Biochemist: The target is a winged helix-turn-helix transcriptional regulator from Acinetobacter: MSTYTEIFDMMIFTLSQFAQSGKALNTKEIQNLLDVSQRTAQRICKELNESGWLEYRKVGREKLYSASVKTKELFKVAL

The starting binder is an antibody Fv: VH: EVQLVESGGGLVQPGRSLRLSCTASGFNIGLFQMSWVRQAPGKGLEWVAEIRYINGIIHTEYAESVKGRFTISRDDSKSIVYLQMNSLRTEDTALYYCTRNTQLYSKVLRGFSKAMKVWGKGTTVTVSS VL: DIQMTQSPSSVSASVGDRVTITCRASQSVSSELNWYQQKPGKAPKLLIYAASSLRSGVPSRFSGSGSGTDFTLTISSLQPEDFASYFCQQIYSLPYTFGGGTKVEME

Where do they meet?

Structural biologist: Numbering each chain sequentially, heavy CDR-H3 lies against helical target residues E6, D9, M10 and F13, and loop residue D35. Heavy CDR-H1 covers target L25, E29, N32 and L33, while CDR-H2 sits near target Q20 and K23. All structures and outcomes here are computed, and none has been measured.

Biochemist: Heavy F112 in CDR-H3 rests against target M10 and F13. What does F112->H do?

Structural biologist: It comes out behind the starting design in the prediction. The histidine cannot be placed reliably, so the cause is unclear.

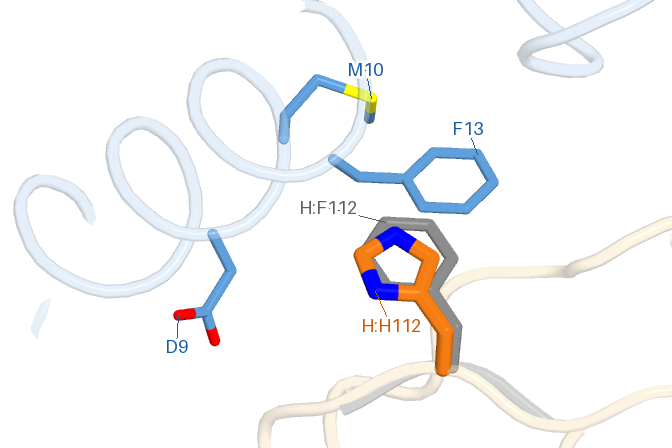
Heavy F112->H, with the old side chain gray, the new one orange, and target D9, M10 and F13 blue. The close-ups each come from a single predicted structure, whose polar contacts are dashed; a bond that most other predictions lack is treated as absent in the text.

Biochemist: Heavy N55 in CDR-H2 only grazes target Q20. What about N55->Q?

Structural biologist: That is predicted to be neutral, so it is not kept. The longer glutamine settles against target Q20, apparently adding little.

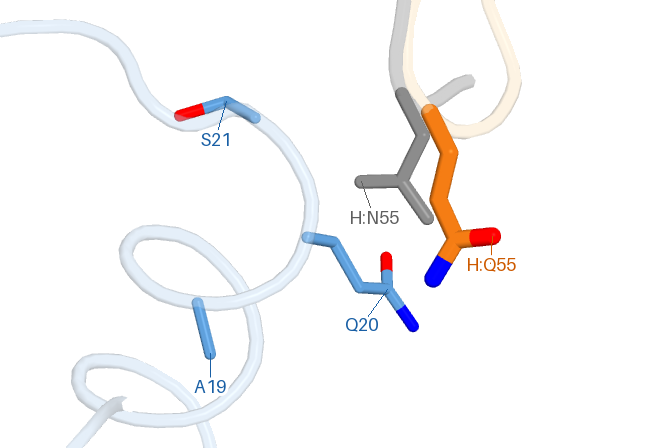
Heavy N55->Q beside target A19, Q20 and S21.

Biochemist: Back at the contact with target M10 and F13, how does heavy F112->M fare?

Structural biologist: Predicted affinity falls. Flexible methionine may fit this patch less well than a flat ring, but its position is too uncertain to tell.

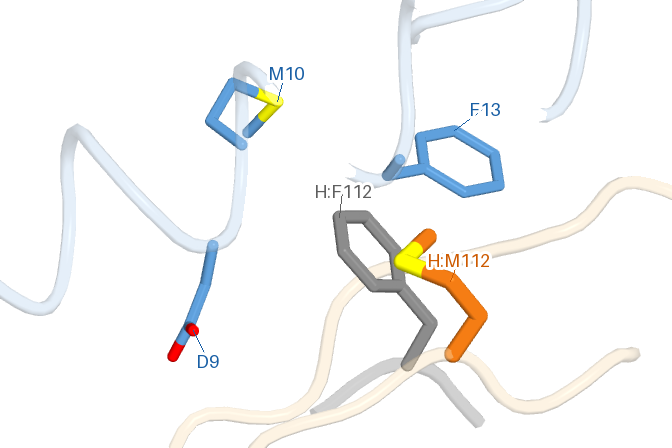
Heavy F112->M with target D9, M10 and F13.

Biochemist: Heavy Y53 in CDR-H2 just brushes target K23. What happens with Y53->E?

Structural biologist: It is predicted to boost binding and becomes the running best. Glutamate forms a salt bridge with target K23, probably suiting that positive charge better than a neutral ring does.

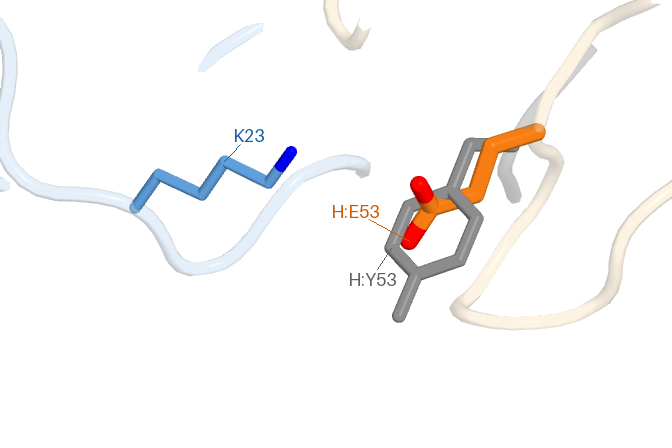
Heavy Y53->E beside target K23.

Biochemist: With heavy E53 in place, what does heavy F112->H do where phenylalanine meets target M10 and F13?

Structural biologist: Here it scores above the running best and is carried forward. Histidine keeps both contacts, while heavy N28 and L31 gain packing against target E29. The same mutation lost earlier, so its value seems to depend on the surrounding interface. Its own contacts do not explain the reversal.

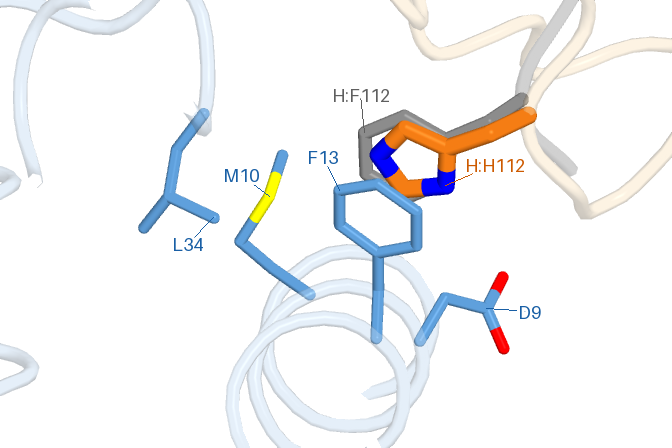
Heavy F112->H among target D9, M10, F13 and L34.

Biochemist: Heavy Y105 in CDR-H3 lies against target E6, D9 and M10, and hydrogen-bonds to that aspartate. And Y105->F?

Structural biologist: Predicted affinity falls sharply. No dependable placement emerges for phenylalanine, but it lacks the hydroxyl, so losing the bond to target D9 is a plausible cause.

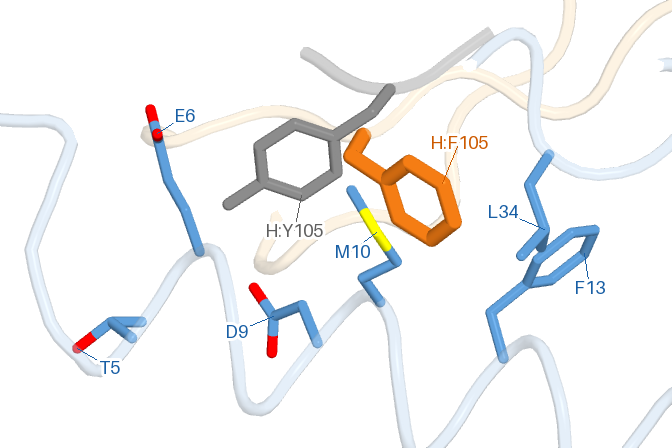
Heavy Y105->F with target E6, D9, M10 and F13.

Biochemist: Heavy G30 in CDR-H1 scarcely reaches target K23, and heavy H112 leans on target M10 and F13. What if G30->S and H112->S come together?

Structural biologist: That variant comes out far behind in the prediction. Heavy S30 hydrogen-bonds to target K23, but heavy S112 retains only target F13. Other contacts shift: heavy Y105 trades target E6 for F13, and heavy N55 loses a backbone hydrogen bond with target Q20. Removing the ring may unsettle CDR-H3, though neither mutation is isolated.

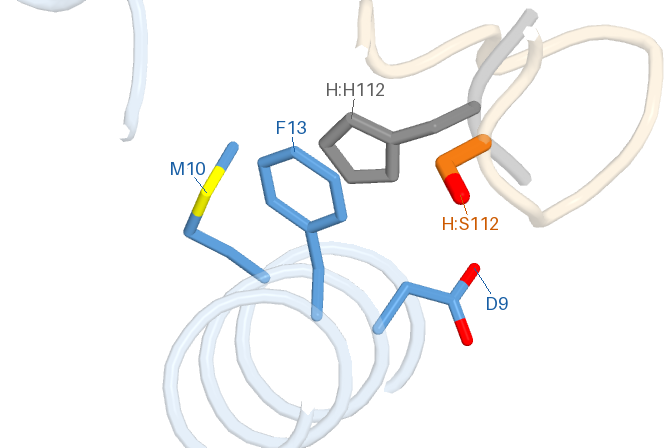
Heavy H112->S near target D9, M10 and F13.

Biochemist: How about heavy Y105->K, replacing the tyrosine that spans target E6, D9 and M10?

Structural biologist: It is predicted to be strongly deleterious. Lysine touches only target E6, and heavy K107 loses its salt bridge to that residue. Even beside acidic residues, positive charge seems a poor substitute for a ring and hydroxyl.

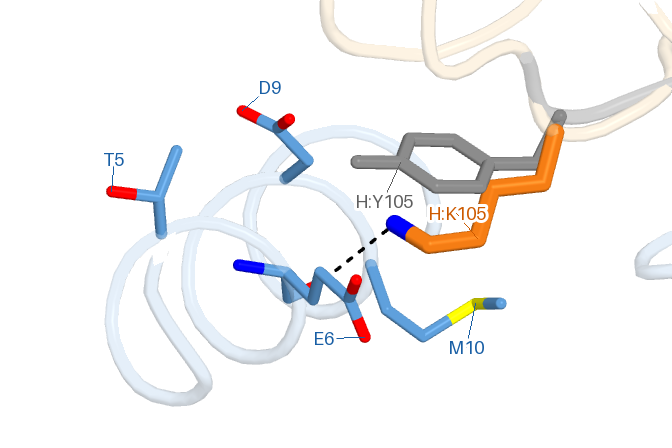
Heavy Y105->K with target T5, E6, D9 and M10.

Biochemist: Heavy R110 in CDR-H3 contacts target T5 and forms a salt bridge with target D9. What does R110->T give?

Structural biologist: It scores far below the running best. Threonine's placement is uncertain, but a short, neutral side chain cannot make that salt bridge, which likely matters.

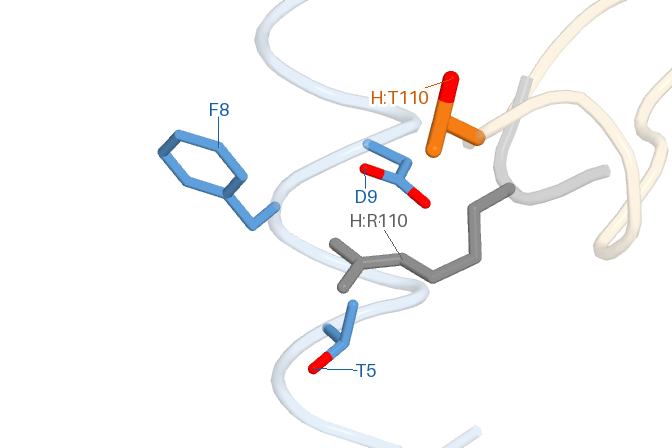
Heavy R110->T near target T5, F8 and D9.

Biochemist: Heavy G30 skims target K23, and heavy N55 shares a backbone hydrogen bond with target Q20. What about G30->S with N55->Q?

Structural biologist: Predicted affinity rises, and both join the running best. Heavy S30 hydrogen-bonds to target K23. Heavy Q55 keeps the backbone bond and adds a hydrogen bond to the backbone of target A19. These polar contacts probably help, but the credit cannot be divided, since glutamine alone was neutral on a different background.

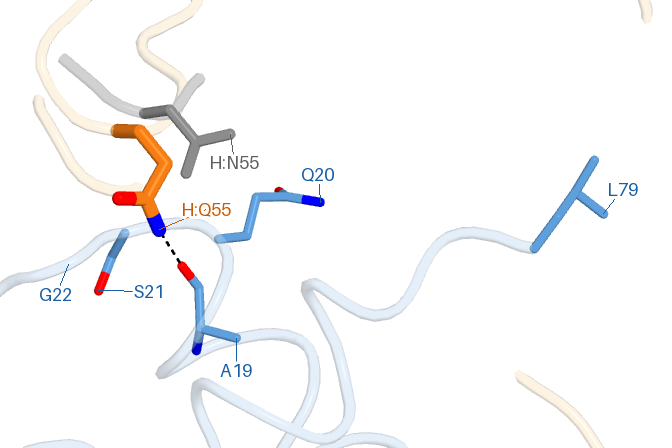
Heavy N55->Q beside target A19, Q20, S21 and G22.

Biochemist: In CDR-H3, heavy K107 pairs with target E6 and heavy R110 with target D9, and both touch target M1. How do K107->R and R110->G fare together?

Structural biologist: They are predicted to diminish binding. Heavy R107 preserves the salt bridge to target E6, whereas heavy G110 hardly reaches target D9. The missing charge pair is the likelier cause, consistent with the threonine variant, though both mutations could contribute.

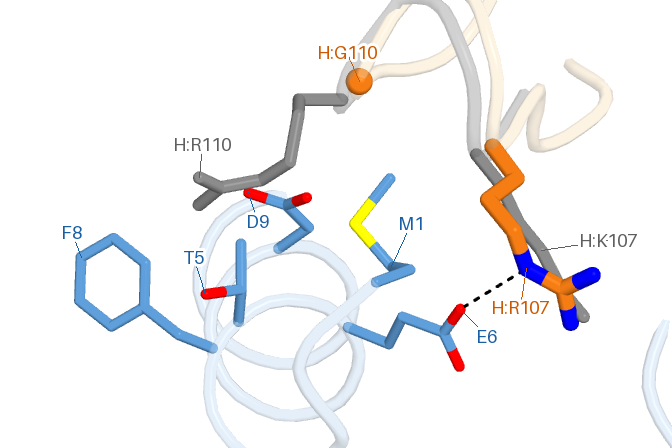
Heavy K107->R and R110->G with target M1, T5, E6 and D9.

Biochemist: In CDR-H1, heavy F27 grazes target N32, and heavy N28 hydrogen-bonds to target E29. What follows from F27->Y plus N28->R?

Structural biologist: The pair scores below the running best. Tyrosine remains marginal, while arginine makes a salt bridge with target E29 and bonds to the backbone of target A24. However, hydrogen bonds from heavy G26 to target N32 and heavy S30 to target K23 disappear, perhaps outweighing those gains.

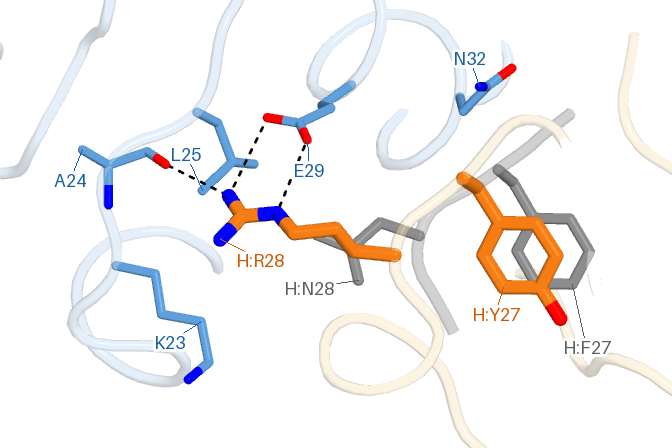
Heavy F27->Y and N28->R near target K23, A24, E29 and N32.

Biochemist: Heavy R110 reaches target M1, T5 and D9, while heavy H112 covers target M10 and F13. And R110->G with H112->P?

Structural biologist: Predicted affinity falls steeply. Glycine gives up the salt bridge, and proline holds only target F13. Heavy T102, Y105 and K107 also shed contacts, suggesting a disturbance across CDR-H3.

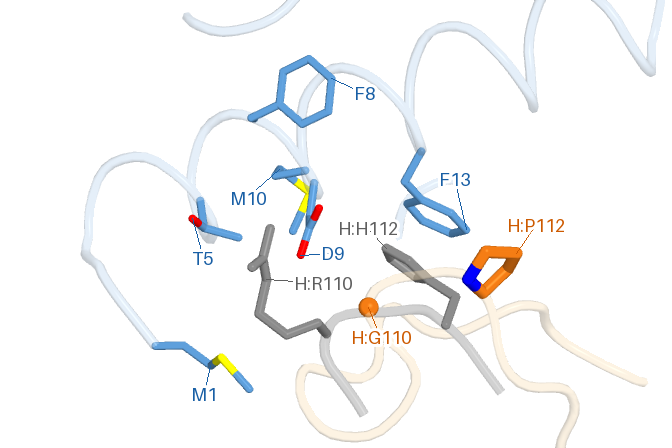
Heavy R110->G and H112->P with target M1, T5, D9, M10 and F13.

Biochemist: Heavy Y105 and R110 both engage target D9 and its neighbours. What about Y105->N with R110->N?

Structural biologist: This variant scores far below the running best. Neither asparagine maintains contact with the target, and heavy K107 loses its salt bridge to target E6. The short amides probably cannot reach the helix.

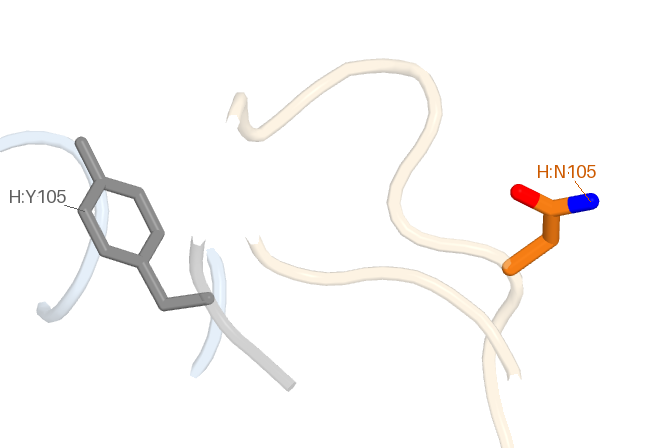
Heavy Y105->N, with the old binder overlaid on the new pose and no target residue near enough to draw.

Biochemist: Heavy L31 in CDR-H1 nestles against target L25 and E29. What does L31->M do?

Structural biologist: It is predicted to diminish binding greatly. Methionine reaches target S21, K23, L25 and L33 but leaves E29. Meanwhile, heavy Y105 loses target E6 and heavy H112 loses target M10. The longer side chain may shift the binder at the expense of CDR-H3.

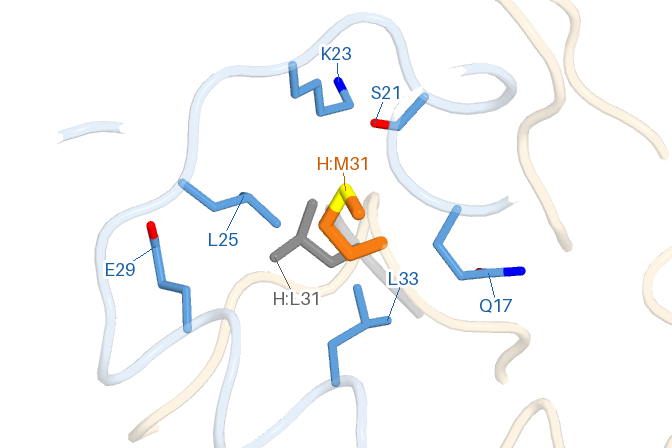
Heavy L31->M among target S21, K23, L25, E29 and L33.

Biochemist: And heavy H112->P alone, where histidine meets target M10 and F13?

Structural biologist: It comes out far behind in the prediction. Proline keeps only target F13. Heavy Q103 gains a hydrogen bond to target Q17, but heavy T102, Y105 and K107 lose the same contacts as in the paired proline variant. Proline alone thus seems enough to disturb the loop, perhaps by constraining its backbone.

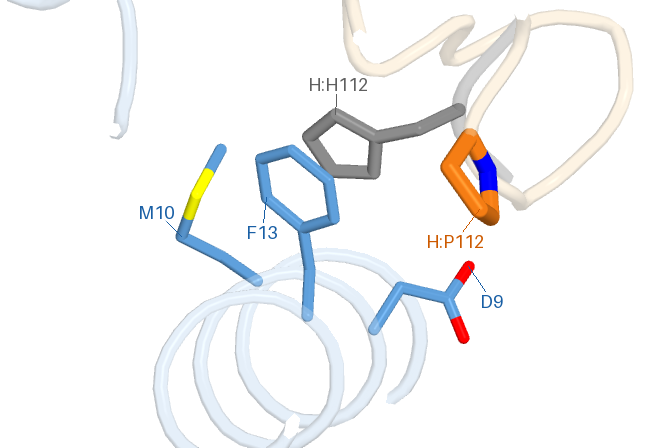
Heavy H112->P beside target D9, M10 and F13.

Biochemist: Which variant is best overall?

Structural biologist: The one carrying heavy G30->S, Y53->E, N55->Q and F112->H, with the light chain unchanged. It scores far above the start, and its predicted interface is moderately confident.

Its sequence is: VH: EVQLVESGGGLVQPGRSLRLSCTASGFNISLFQMSWVRQAPGKGLEWVAEIREIQGIIHTEYAESVKGRFTISRDDSKSIVYLQMNSLRTEDTALYYCTRNTQLYSKVLRGHSKAMKVWGKGTTVTVSS VL: DIQMTQSPSSVSASVGDRVTITCRASQSVSSELNWYQQKPGKAPKLLIYAASSLRSGVPSRFSGSGSGTDFTLTISSLQPEDFASYFCQQIYSLPYTFGGGTKVEME

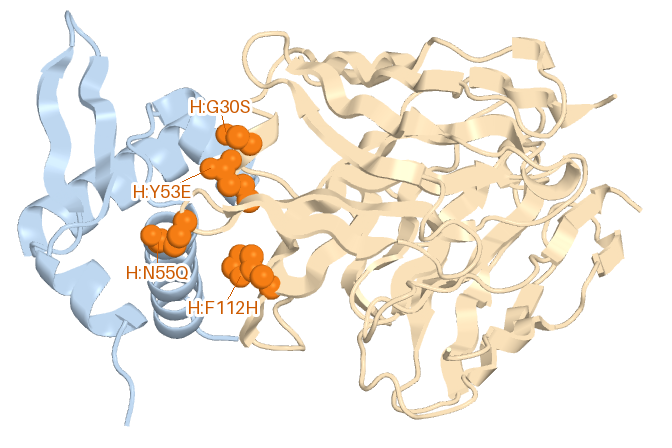
The whole final complex, with the target pale blue, the binder pale orange, and side chains that differ from the start as orange spheres.

Biochemist: So what does this target want from a binder?

Structural biologist: The predictions favor a CDR-H3 matched to the acidic helix: tyrosine at heavy 105 and arginine at heavy 110 for target D9, and a positive charge at heavy 107 for target E6. Heavy 112 suits a flat ring across target M10 and F13, with histidine preferred once heavy E53 is present.

Around target A19 to K23, they favor glutamate at heavy 53 and the hydrogen-bonding pair of heavy S30 and Q55, with leucine retained nearby at heavy 31. They disfavor removing the heavy Y105 hydroxyl, shortening heavy R110, placing proline at heavy 112, and gaining CDR-H1 contacts at the cost of existing ones.